Reading a Helical Binder Against a DNA Methyltransferase

A small helical protein that must hold onto the surface of an enzyme faces a mixed chemical problem here. The target, a cytosine-specific methyltransferase from Bacillales, offers a greasy patch of leucine, tyrosine, proline and tryptophan, but charged lysines, an aspartate and a glutamate lie around it. A binder has to fill the greasy part with well-fitting apolar side chains and still satisfy the polar rim. All structures and outcomes described here, gains, losses and ties alike, are computed estimates; none has been measured.

Target sequence: MIDLFCGAGIGAVGFKLAGYDIVDALDYKKYAVDTYNKNIGNHARVVDIRKIKGSELPQADVIVGGFPCKPFSGGGAQRGEKDEANGDLGKHFLRIIKETKPKAFIVENVKGLTFKKHKNFLRYLLCTFEDLGYKISWKLINCYDYGIPQDRERVFIVGMHSSLNKTFCFPDTVSTEERKHLIDAIGDLPEPSGEHNIPNHKEYYDEGFSPRYLSRNRQRQWFEPSFTIVSTARQLPLHPNPPNYDIRKMSEYDCLPPRRFTVRECLRIQSVPDWFSFNEDIPLDKQYERCSGIPSLFAYILGSSLALQINSQKYK

Starting binder sequence: MKEKLEELKKKMKELIKALSDSENPDEAQIKAYNKLLREAFELLIRTDSLDEALDFAKEMYGE

Predicted starting complex, target first:
């Protein structure tokens, strides 16, 4: 497997546990690569994929890429394929697939890719992959439907080379009884200020609340999934305690508002194992930024299913 | 914990072989396999060691 946008490696945890040999991992941010190499394996490198040729990559059966999402997010500039810096990375992903011809690939992107204003770009991606000789399966996934304690909607595009004579089949969603919630992820963690040695759990973002933050509910309860863990510390959800705290009504309460999540809590909500950590010398905002990615459990489920479908031409 | 992982590993290897050898995979076996994947992951994220988690993966997929 090659990961073209590896980040800090929270997705790579899932793929390694699914049995993939990750032979190359690329990101353009040094602190992300350093975190990856600390926790996953010493094979990640600082690379801009716009400047690398497929001939410079090792051979791999699977390529994974989650190219930057700003053009397709509801909060972005709304430029789509016209954003030359961000729209260009999708075309470079396509180029690398053409140059390397893996057995399969996984593309991850934000829900915004499915919006009508981006329909032409999504169609371009799908048609180009098919022209390159891949059978395509794609879906808008909520990670909550797969046993991750988070409302996290993402688009996954999975291509299998036509020589495999298969189209990828997404795993079934879990039952109501199998769903996980905030209590399952973070209910056993001590207070950040308490006596503990848990890495990345002493600090949290505490710089107040903007008018935009105050304009909507930011708290989920213990028996609910988290809101989406975003890359911006300022926008992170509020802790379930004290319960039933609507930040829109902050002036009506006698108690202090709940705190935002710590980095450890964000990692737990992303299903990341406790042995994964950021070095404490990495700035807190950069640690938070790299908690956003494919949840480790979902990468495990998706990667295991893809590996089975590649190896079994009869799996349907 | 170690005994639980070995039990899961044995069941998963049996299902992987059955699914890989079948021309028409049984939907119940696929569902059972996906459930075992989630159970195995719940144990693997509670280990204190990356090496223990990777040893399970190596034995499952022949790495």

In the starting model, the binder's second helix crosses the center of the site. Its F41 lies against the target's L17, S296, L297 and Y300, L37 meets Y300 and S304, and I45 meets P273. R38 pairs its positive charge with the target's E178, while E27 sits uncomfortably near D172, a like charge. From the third helix, L50 reaches W275, L54 reaches K16, and A57 meets L17. Each step below is compared with the baseline, the best design so far.

The first step is Y33Q, in the second helix: predicted binding holds steady versus the baseline, which stays unchanged. Y33 rests on the target's L308; Q33 instead contacts S305 and hydrogen-bonds to it. Nearby, K31 now meets D172 and N34 meets P171. A polar contact may simply be compensating for the lost aromatic one.

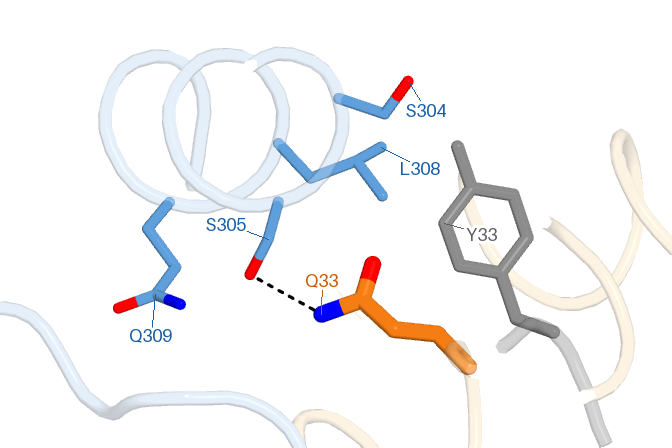
Close-up of Y33Q, with the old side chain in gray, the new one in orange and the target's S304, S305, L308 and Q309 in blue. Each close-up shows one of several predicted models, with close polar atoms joined by dashes; the text counts only contacts that most of the models share.

The next step pairs F41V in the second helix with A57L in the third. On the target, this is a probable impairment, and a large one, so neither replacement is kept. F41 spans L17, S296, L297 and Y300, while A57 sits on L17. With both changed, the model no longer places the binder reliably, so the new contacts cannot be read. Valine is much smaller than phenylalanine and leucine bulkier than alanine; a mismatch in size is a plausible cause, but the pair does not show which replacement matters more.

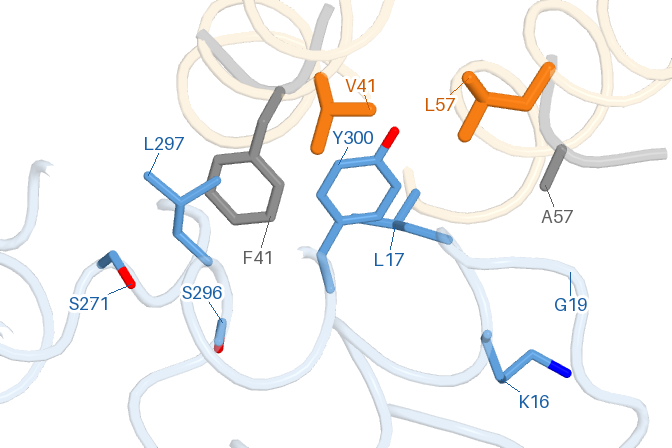
Close-up of F41V and A57L, with the target's K16, L17, G19, S271, S296, L297 and Y300.

The following step is F56Y, in the third helix. Once this variant is considered, binding is expected to increase relative to the baseline, and Y56 is carried forward. The contacts do not explain why: F56 only grazes the target's Y300, and Y56 has no lasting contact at all. Elsewhere, L54 now reaches L17. Perhaps tyrosine's hydroxyl suits a position that is not buried against the target.

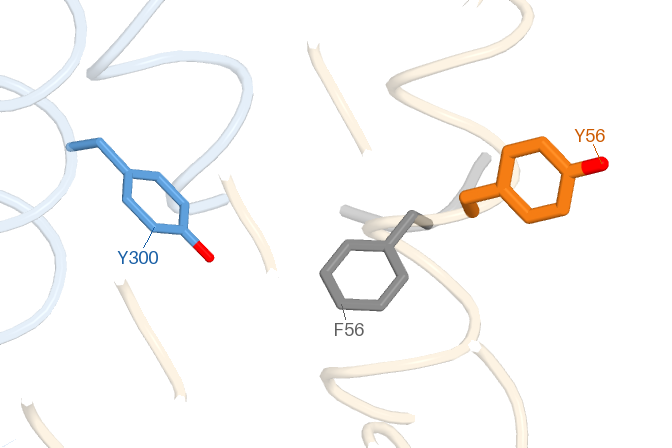
Close-up of F56Y, with the target's Y300.

Two replacements come together next, I30Y in the second helix and A57V in the third. Under this pair, the predicted affinity moves upward, and both join the baseline. I30 makes no lasting contact, and Y30 only brushes L308. A57 touches L17 lightly, whereas V57 sits firmly against it. F41 also gains S271, though L54 loses L17 and Y61 loses a hydrogen bond to Y300. The larger apolar surface of valine may help at L17, but the share owed to each replacement remains unknown.

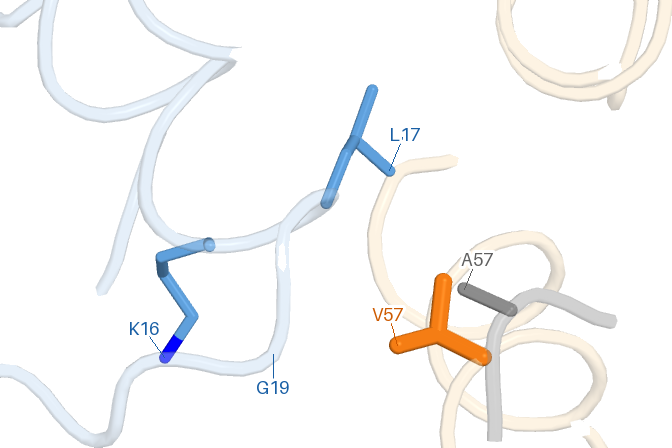
Close-up of A57V, with the target's K16, L17 and G19.

S20N changes the end of the first helix. Modeling suggests that the binder retains its affinity for the target, and the baseline keeps S20. Serine and asparagine alike make only light contact with L308, N311 and S312. Both are polar, and exchanging one for the other at this loosely engaged edge probably changes little.

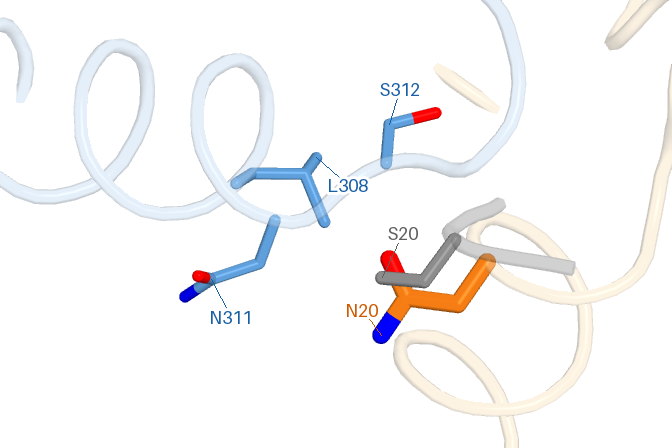
Close-up of S20N, with the target's L308, N311 and S312.

The next pair, L50I and A53E, lies in the third helix: predicted binding deteriorates sharply versus the baseline, and both are dropped. L50 contacts K16, I40 and W275; I50 keeps only W275. A53 barely meets L17, while E53 contacts L17 and W275 and hydrogen-bonds to the latter. F41 loses S271, even as S20 gains S312 and L37 gains a backbone hydrogen bond to Y300. Added contacts therefore do not rescue the design. Placing a charged glutamate against apolar L17 may be costly, but the loss cannot be divided between the two replacements.

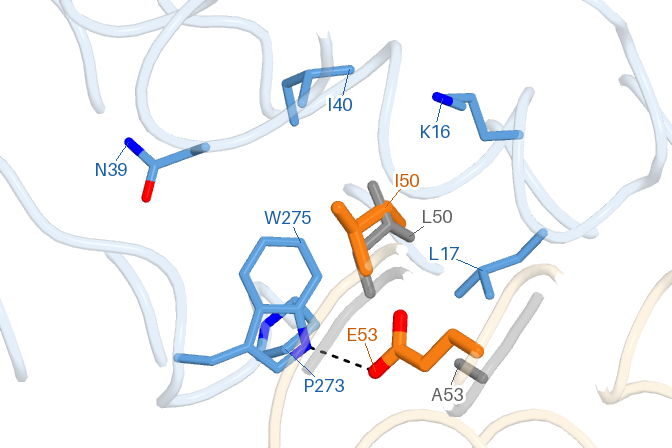
Close-up of L50I and A53E, with the target's K16, L17, N39, I40, P273 and W275.

F41Y returns to the middle of the second helix. On the target it is a probable wash, and F41 stays in the baseline. Y41 keeps L17, S296, L297 and Y300, and exchanges its packing on S271 for hydrogen bonds to the backbone of S271 and L297. L37 also gains a backbone hydrogen bond to Y300. The aromatic ring is preserved, which may be why the added hydroxyl makes little net difference.

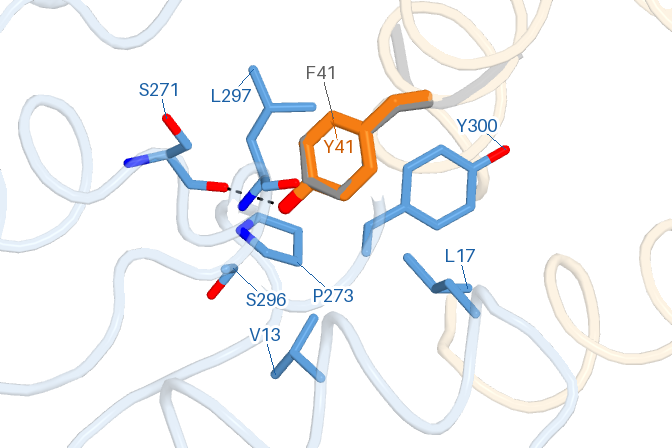
Close-up of F41Y, with the target's V13, L17, S271, P273, S296, L297 and Y300.

D21G and E23V alter the stretch where the first helix gives way to a loop. Once the double variant is considered, binding is expected to stay level with the baseline, which is left as it was. D21 has no lasting contact, and neither does G21. E23 lightly touches K316, a contact that V23 loses, and L50 loses its contact with K16. Since neither replaced side chain is firmly engaged, a small combined effect is reasonable.

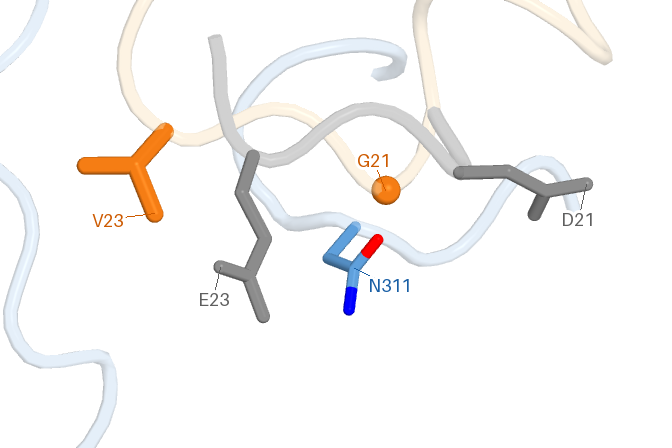
Close-up of E23V and D21G, with the old binder laid onto the new pose and the target's N311 shown.

N34M sits on the second helix, facing the target's P171 and D172. Under this replacement, the predicted affinity does not move, and N34 remains. Asparagine touches both residues lightly; M34 settles more firmly on P171, and L37 gains a backbone hydrogen bond to Y300. Methionine's apolar contact with proline may be offset by the loss of a polar group near the aspartate.

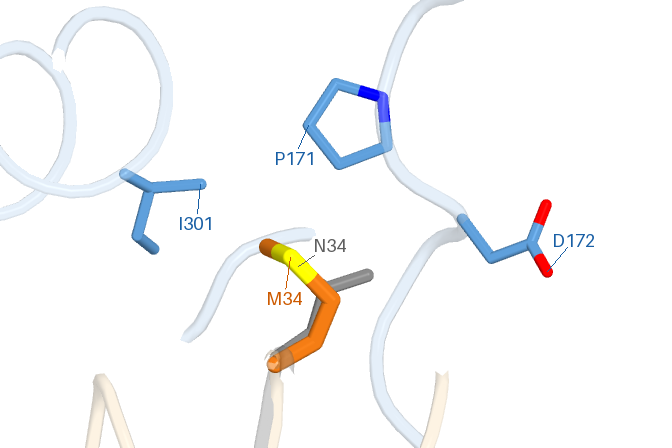
Close-up of N34M, with the target's P171, D172 and I301.

I45L lies near the end of the second helix. Modeling suggests that the binder gains affinity for the target, and L45 enters the baseline. Both side chains rest on P273, so the direct contact does not distinguish them. Around them, L44 gains Y300 and T47 gains a hydrogen bond to W275, while F41 loses L17. The different shape of leucine may let its neighbors settle better.

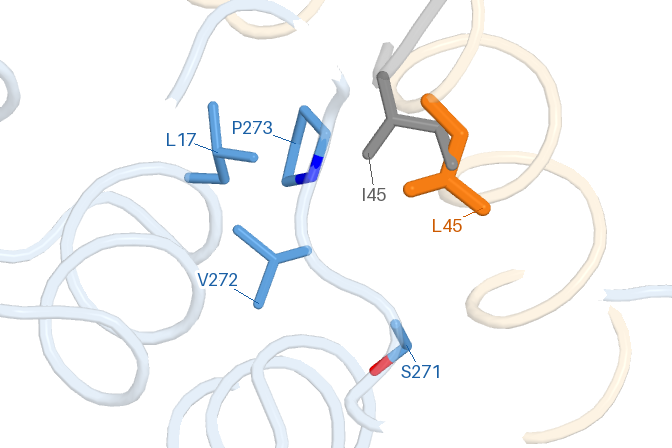
Close-up of I45L, with the target's L17, S271, V272 and P273.

L44H replaces the adjacent residue on the same helix: predicted binding deteriorates greatly versus the baseline, and L44 is retained. Leucine and histidine both contact L17 and Y300, F41 regains L17, and L50 loses K16. The list of contacts alone would not foretell so large a loss. Histidine is more polar than leucine, and that is probably a poor match for apolar L17.

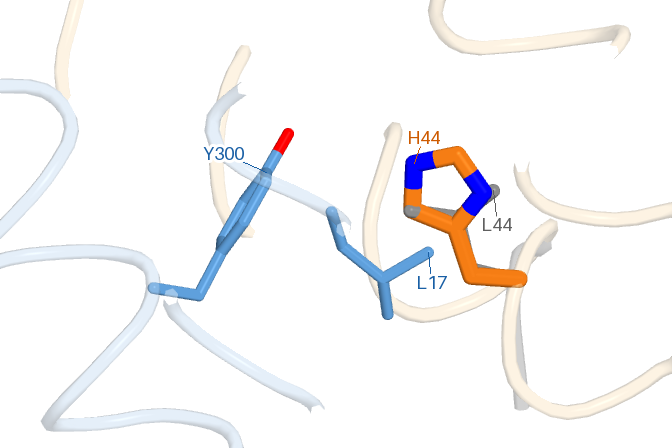
Close-up of L44H, with the target's L17 and Y300.

F41Y is now tried again, this time with L45 in place. On the target it is once more a probable wash, and F41 stays. Y41 holds S296, L297 and Y300, and adds packing on S271 and a hydrogen bond to that residue's backbone. As before, keeping the aromatic ring seems to matter more than adding the hydroxyl.

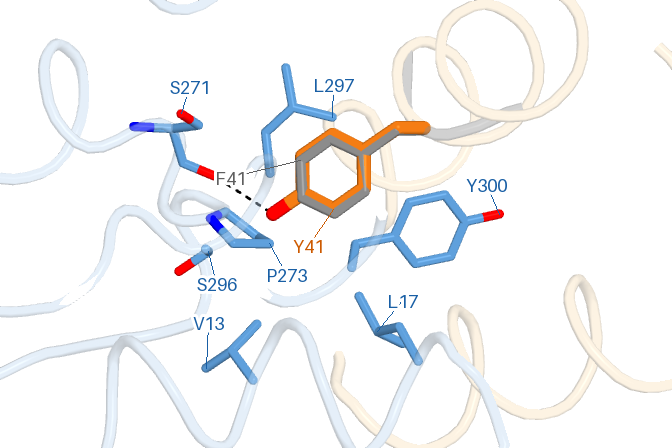
Close-up of F41Y on the updated baseline, with the target's V13, L17, S271, P273, S296, L297 and Y300.

E42P puts a proline within the second helix. Once this variant is considered, binding is expected to decrease relative to the baseline, so E42 is kept. E42 only grazes K180, and P42 loses even that. T47 also loses its hydrogen bond to W275, although F41 and L54 gain L17 and Y61 hydrogen-bonds to the backbone of A18. Proline disrupts helices, a likely reason for a loss larger than the slight direct contact would suggest.

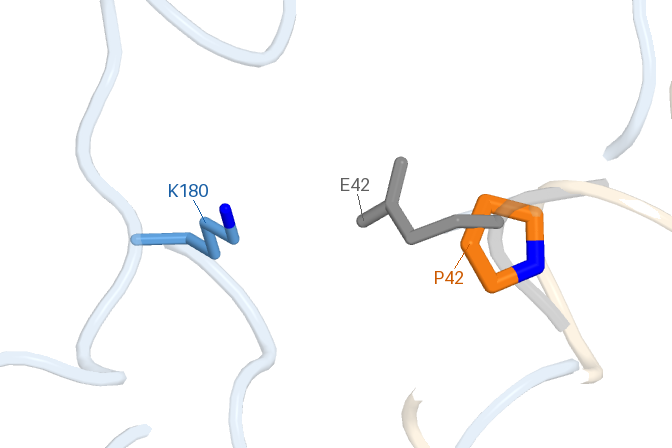
Close-up of E42P, with the target's K180.

F41S removes the aromatic ring altogether. Under this replacement, the predicted affinity moves downward, and F41 is retained. F41 contacts S296, L297 and Y300; S41 keeps only Y300. R38 loses I301 and T47 loses W275, while Y30 gains L308, Y33 hydrogen-bonds to the backbone of S304, and E42 pairs with K180. Serine is probably too small and polar to fill the space.

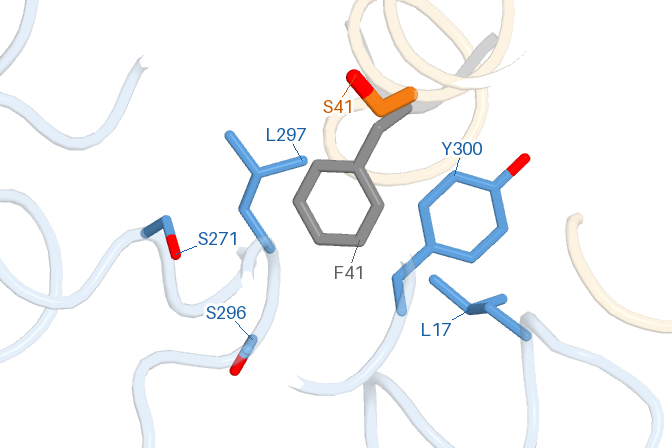
Close-up of F41S, with the target's L17, S271, S296, L297 and Y300.

The overall best is the baseline reached with I45L, which also carries F56Y, I30Y and A57V. It is predicted to bind far better than the starting design, and its modelled interface is confident.

Final binder sequence: MKEKLEELKKKMKELIKALSDSENPDEAQYKAYNKLLREAFELLLRTDSLDEALDYVKEMYGE

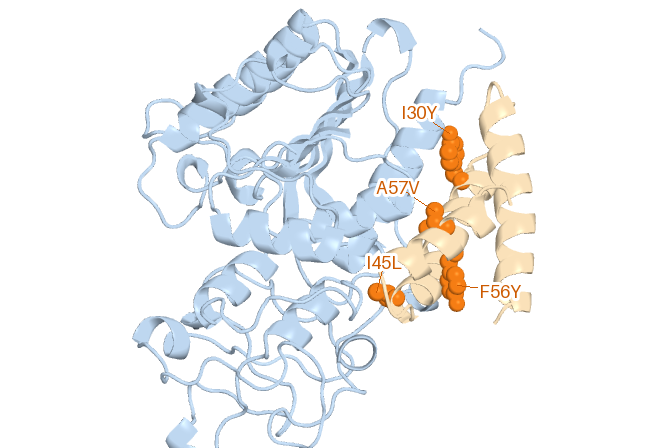
The whole final complex, with the target in pale blue, the binder in pale orange and the side chains that differ from the start as orange spheres.

What this target wants, as far as the predictions show, is an apolar core carried by the second helix. They favor a full aromatic ring at position 41, against S296, L297 and Y300: phenylalanine and tyrosine rank alike, serine does worse, and valine fails in a pair. Position 44 favors leucine over histidine beside L17 and Y300, and position 45 favors leucine over isoleucine on P273. In the third helix, valine at 57 appears to suit L17, though it was tested only alongside Y30, and leucine at 57 appears only in the failed pair with V41. Tyrosine at 56 is favored for reasons the contacts leave open.

L50, set against K16, I40 and W275, is worth keeping, as is a small residue at 53, though that advice rests on one double replacement. R38, paired with E178, was never varied, but it supplies a fitting charge at the rim. Positions 20, 21, 23, 33 and 34 tolerate the replacements tried, so they offer room for other needs. The predictions advise against shrinking the central aromatic, placing a polar side chain at 44, or putting proline at 42 within the helix. They also caution against counting contacts as proof: several losing variants gain new ones.